User: The target is an O-methyltransferase domain-containing protein from Mesangiospermae: MINQTTIAIQNILKFYKGFNNLEQLVDVGGGLGVTLNLITSKYPHIKGINFDLPHVIKHAPSYPGVQFVGGDMFEKVPSGDAIFMKWILHDWSDEHCLKLLKNCYKAIPDNGKVIVVESILPVEPETSSAVKSTSELDVFMMTQNPGGKERSQQQFLNLATAAGFSGIRFECFVCNFWVMEFFK

The starting design is a 67-residue minibinder: ESILEKIMEELNKAIVAVLEAILEVQSALEESGGDDDDLKKILKSLQKLEKSLIEAFNMVEAMSNAQ

Co-folded model of the target and the binder:
Amino acid sequence: MINQTTIAIQNILKFYKGFNNLEQLVDVGGGLGVTLNLITSKYPHIKGINFDLPHVIKHAPSYPGVQFVGGDMFEKVPSGDAIFMKWILHDWSDEHCLKLLKNCYKAIPDNGKVIVVESILPVEPETSSAVKSTSELDVFMMTQNPGGKERSQQQFLNLATAAGFSGIRFECFVCNFWVMEFFK
Amino acid sequence: ESILEKIMEELNKAIVAVLEAILEVQSALEESGGDDDDLKKILKSLQKLEKSLIEAFNMVEAMSNAQ
């Protein structure tokens, strides 16, 4: 019954406190609304907007406090006090992530945030010189290749800065992933 | 369960603090051109600490989820 998404969100809700003051939250790539249903069940004052491709949400169930909106995240993201993205950026190249993050930047107010949930790659200390050279080539190769990748904390910071965000707050660690806030 | 959640909360604070320290050392290394042996040594130590803290957190998290 309980799947990985449900376990992850339940643990986020235990440790991450950044939902409490939100009035409207957009879940980009929210699928059938399980994440927002869990969040709005704990925080009934939040209006949830579940945003995904029209065919993904076509048969979504009805959840109190959740509105389903169809669209393409690379074109436009609905506005909210915050935007939530769990396991989205790792599916996409740096080019696509930058386009998406710029859309998210436009969709939040000056005091808003993008809540990003992803794994963070470690950097091996003993190979730092070789890793540095390989990383420069890997970044070039990855920007030329379709598909996604896992990223280091510096790679996430580079994407956030390039999209116009001032920085990242690393809020908590649960289930082997980080909850990060990209802030303006 | 309440005790386990409190332990996880404190471990989480430590993990966040260590990651922030790692980011500061990485920034300092970038400013030095990557050539400061003391900063490299500190970075290696912080990364080992982060790994140990995450391992402890995962153990407690597994115990909590089993309840």

Where do they meet?

Model: All structures and binding changes here are computed predictions, not laboratory measurements. Binder helix 1 lies across the target's aromatic Phe15, Phe170, Phe173 and Trp178, reaching Gln153. Helix 2 follows target residues Phe173 to Asn176. Each round makes substitutions in the parent, the best binder so far.

User: Does V16I/Q47N weaken or strengthen binding?

Model: It strengthens predicted binding and becomes the parent. Ile16 keeps valine's contact with target Trp178. On helix 2, Gln47 only grazes the target, whereas the shorter Asn47 hydrogen-bonds to its Val123 backbone. Binder Gln26 and Leu43 also settle against target Val123 and Pro125, respectively. Either substitution could be responsible.

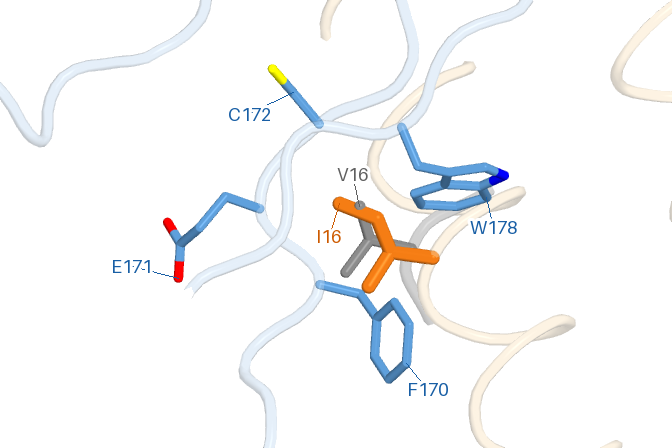
V16I beside target Phe170 and Trp178, with the old side chain gray, the new one orange and target residues blue. Here and below, any dashes link polar atoms that lie close in one sampled model; the text goes by what most predictions agree on, which may be fewer bonds.

User: What is the expected affinity change for L23F/N65D?

Model: A decrease, so the parent stays. On helix 1, Leu23 touches target Gln153 and Phe170; phenylalanine trades Phe170 for Gln154 and Leu157, possibly a poorer hydrophobic fit. Asp65 also loses asparagine's faint contact with target Asn11.

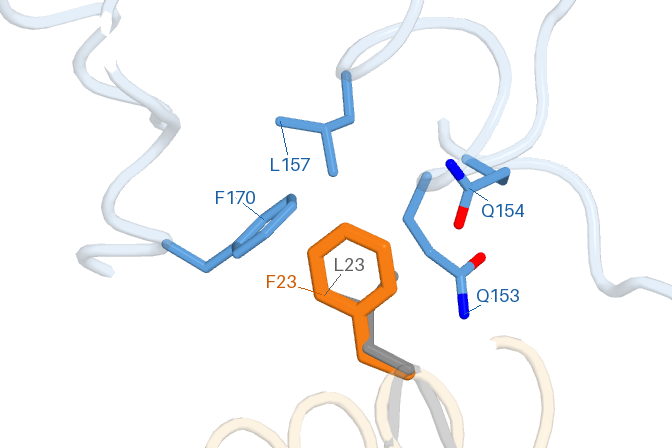
L23F among target Gln153, Gln154, Leu157 and Phe170.

User: Characterise the binding outcome of L19V.

Model: Impaired binding is predicted. Valine still meets target Gln153, Phe170 and Trp178, but binder Ile15 leaves target Phe173, and binder Asn58 loses its hydrogen bond to target Asn176. The shorter side chain may shift how both helices sit.

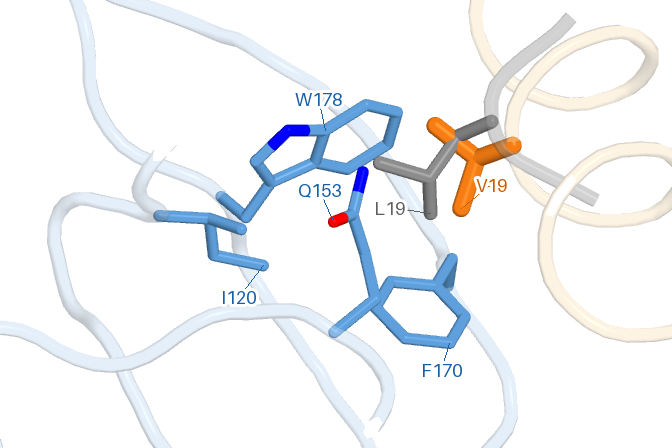
L19V with target Gln153, Phe170 and Trp178.

User: Is I22F/F57H a gain or a loss?

Model: Seemingly neither; the prediction is a wash, and the parent stays. Position 22 goes from skimming target Gln153 to resting on Val123. His57 keeps target Phe173 and hydrogen-bonds to its backbone, but gives up Val174. Binder Ile15 and Gln26 also lose contacts, so gains and losses may cancel.

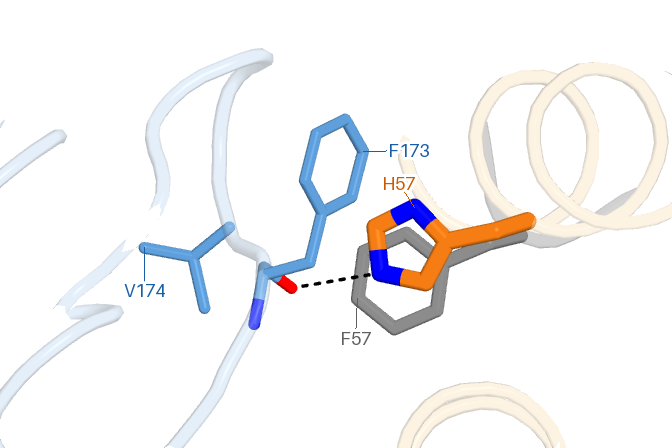
F57H beside target Phe173 and Val174.

User: What's the effect of L23R/L43Y on binding, briefly?

Model: Strongly negative, as modelled. Both residues keep the leucines' contacts and add hydrogen bonds, Arg23 to target Gln153 and Tyr43 to the target's Val123 backbone. However, binder Asn47 and Gln26 lose their hold on that valine, suggesting that the bulky tyrosine displaces its neighbours. Arginine's charge beside target Phe170 may also cost something.

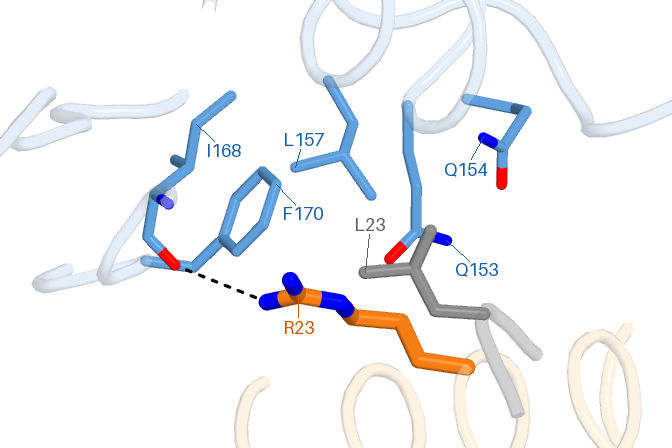
L23R near target Gln153, Leu157 and Phe170.

User: Does E5D/M8I/E61Q weaken or strengthen binding?

Model: It greatly weakens predicted binding, leaving no reliable placement for the binder. In the parent, Glu5 forms a salt bridge with target Lys14, Met8 rests on target Phe15, and Glu61 hydrogen-bonds to the target's Cys175 backbone. Shorter reach, added branching or lost charge could each matter.

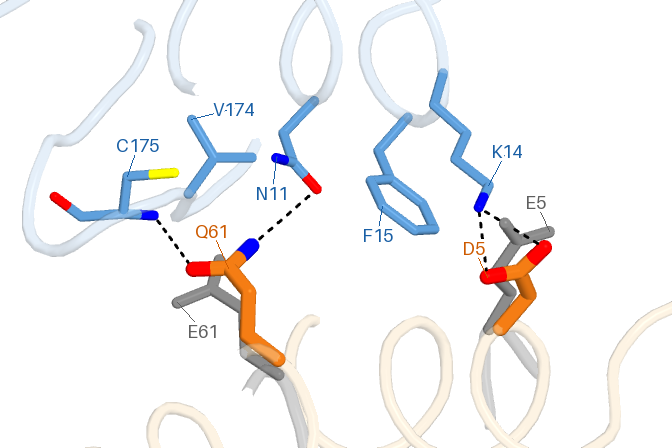
E61Q and E5D with target Asn11, Lys14 and Cys175.

User: What affinity change is expected for L19Q?

Model: A decrease. Glutamine retains leucine's partners and even hydrogen-bonds to target Gln153. Burying a polar amide against target Phe170 and Trp178 probably costs more than that bond returns. Together with L19V, this suggests that both length and hydrophobicity count here.

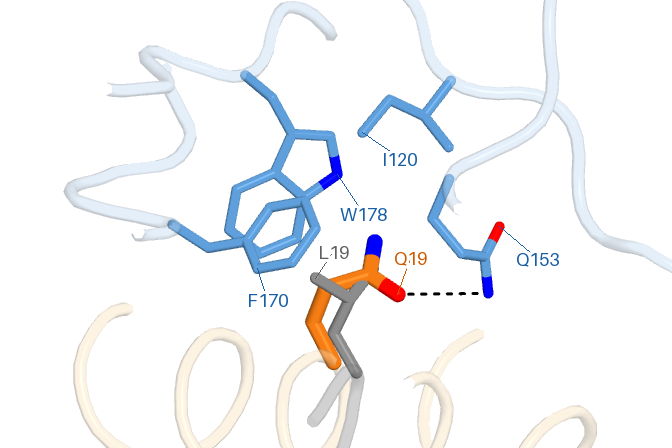
L19Q among target Ile120, Gln153, Phe170 and Trp178.

User: Characterise the outcome of I16W.

Model: Severely impaired binding, by prediction. Ile16 lies against target Trp178, while the tryptophan variant finds no dependable binding position. Since valine and isoleucine both fit, the large ring probably exceeds the available space.

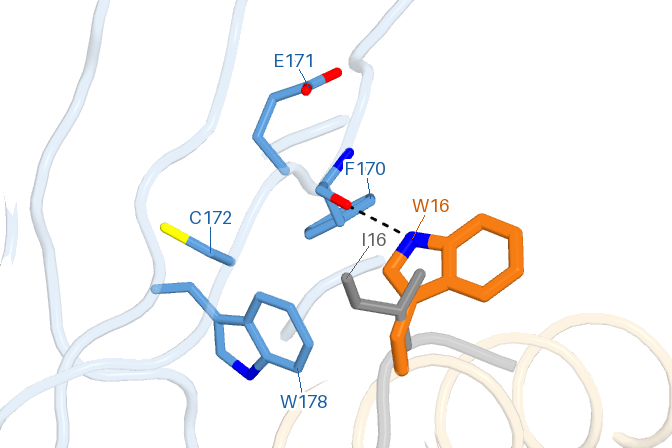
I16W beside target Phe170, Cys172 and Trp178.

User: Would you call I15V/L23Y/E30D a gain or a loss?

Model: Seemingly a large loss in computed binding. The smaller Val15 keeps target Trp178 but misses Phe173, and Tyr23 exchanges target Phe170 for Leu157. Asp30 loses glutamate's marginal contacts with target Ser129 and Gln154. Thinner coverage of the aromatic patch is a plausible cause, though no substitution is isolated.

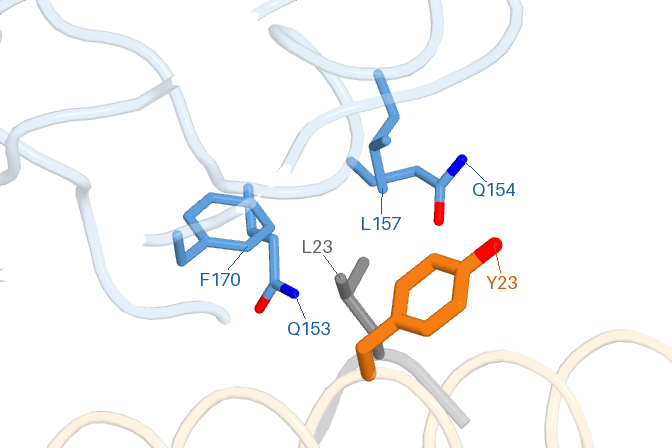
L23Y with target Gln153, Leu157 and Phe170.

User: In brief, what's the effect of N12W/E20M/L23Q?

Model: Very negative in the prediction, with no trustworthy complex. The parent's Asn12 nestles against target Cys172 and hydrogen-bonds to the Phe173 backbone, which tryptophan is unlikely to reproduce. Gln23 makes a hydrophobic contact polar, while Met20 replaces a glutamate that only brushes target Phe170. Their effects cannot be separated.

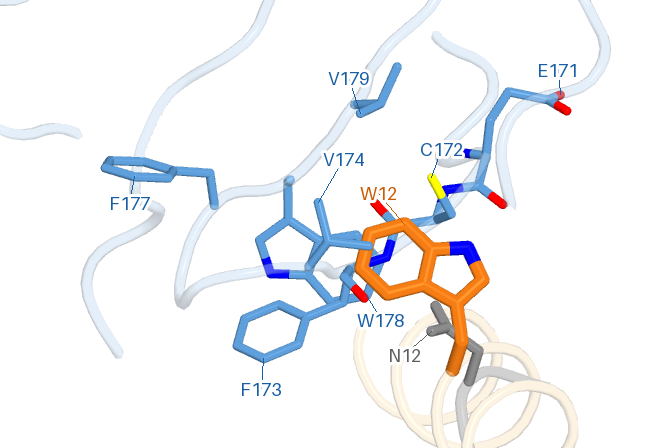
N12W, laid onto the parent's pose, near target Cys172, Phe173 and Trp178.

User: Does L23Y/K40R/L43A strengthen or weaken binding?

Model: It weakens modelled binding. Tyr23 again leaves target Phe170 for Leu157. On helix 2, Arg40 loses lysine's contact with target Pro125, while Ala43 still touches that proline with a smaller side chain. Either region may contribute.

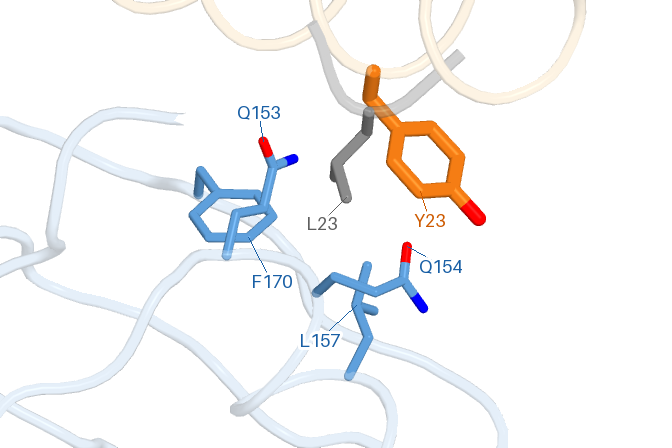
L23Y among target Gln153, Gln154, Leu157 and Phe170.

User: What is the expected affinity change for S64Y?

Model: A large increase, making this the new parent. Near the end of helix 2, Ser64 grazes target Lys14, and tyrosine only lightly meets Asn11, Lys14 and Phe15, which hardly explains the gain. The benefit may be indirect: binder Glu61 and Asn65 now hydrogen-bond to target Asn11, and Glu61 also leans on target Val174.

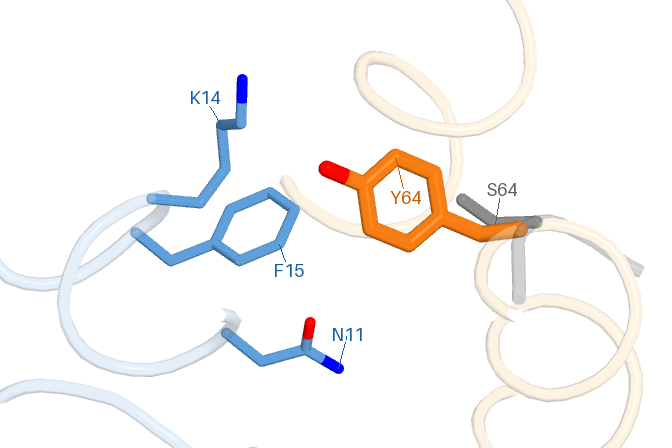
S64Y beside target Asn11, Lys14 and Phe15.

User: Characterise the binding outcome of I15M/Q26V/E30K.

Model: Improved binding is predicted, and all three are carried forward. Flexible Met15 keeps isoleucine's target partners, Phe173 and Trp178. Position 26 moves from target Val123 to Gln154, which Lys30 brushes where glutamate has no stable contact. Binder Glu5 and Tyr64 gain packing against target Phe15, as does binder Ile16 against target Phe170. The helices may sit more snugly, but the credit belongs to the set.

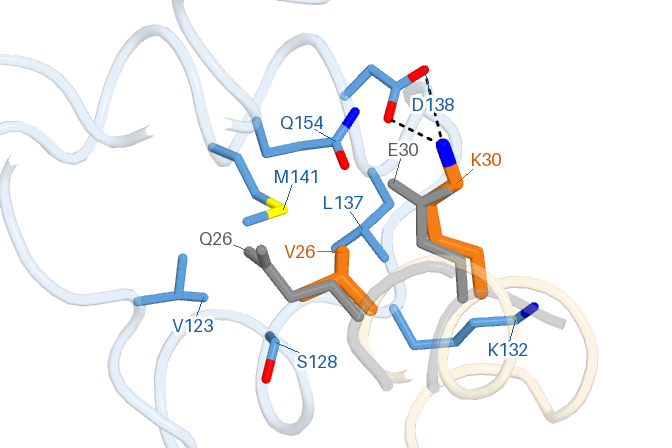
Q26V and E30K with target Val123, Lys132 and Gln154.

User: Is N12F/L19Q/N58Q a gain or a loss?

Model: Seemingly a heavy loss, with no convincing bound arrangement predicted. The parent's Asn12 and Asn58 hydrogen-bond to the target's Phe173 backbone and Asn176, respectively. Phenylalanine's side chain cannot make the first bond, and glutamine may overreach the second. L19Q is already unfavourable alone in an earlier parent.

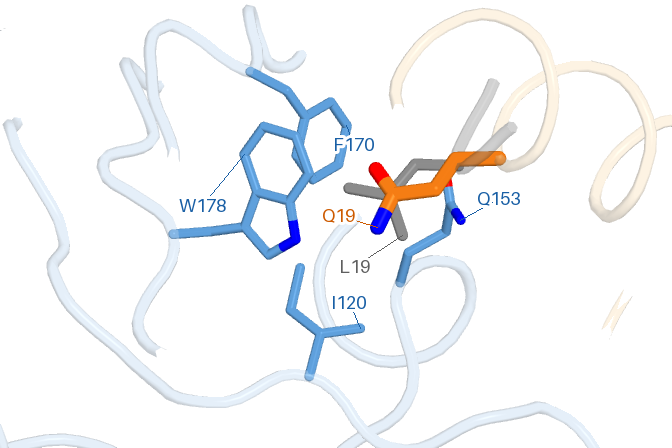
L19Q near target Ile120, Gln153, Phe170 and Trp178.

User: What's the effect of L43F/N47Y?

Model: Negative, as computed. Phe43 keeps target Val123 but loses Pro125. Tyr47 lies against target Pro122 and Val123, sacrificing asparagine's hydrogen bond, and the backbone of binder Leu19 loses its bond to target Gln153. This loop may accommodate smaller side chains better.

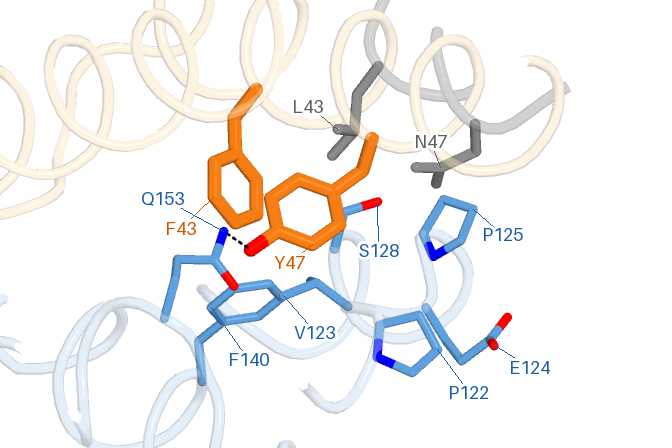
N47Y and L43F beside target Pro122, Val123 and Pro125.

User: Which design is best overall?

Model: The one combining V16I/Q47N, S64Y and I15M/Q26V/E30K. It is predicted to bind far better than the starting design, with a confidently modelled interface.

Its sequence is: ESILEKIMEELNKAMIAVLEAILEVVSALKESGGDDDDLKKILKSLNKLEKSLIEAFNMVEAMYNAQ

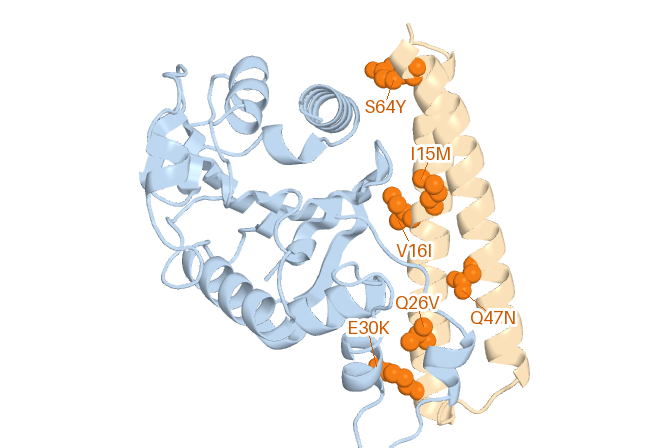
The final complex, with the target pale blue, the binder pale orange and side chains that differ from the start as orange spheres.

User: What does this target want from a binder?

Model: The predictions favor medium-sized hydrophobic side chains on helix 1: Met15, Ile16, Leu19 and Leu23 covering target Phe170, Phe173 and Trp178, supported by Ile54 and Phe57 on helix 2. Around that core, they favor polar residues that bond to the target's backbone: Asn12 to Phe173, Asn47 to Val123 and Glu61 to Cys175. Binder Glu5, Met8, Tyr64 and Asn65 engage the target helix bearing Asn11, Lys14 and Phe15, with Tyr64 the clearest individual gain.

They disfavor a shorter or polar residue at binder position 19 and tryptophan at 16. Less certainly, because these changes come only in combinations, they also disfavor replacing Leu23 or putting aromatic rings at 12, 43 or 47.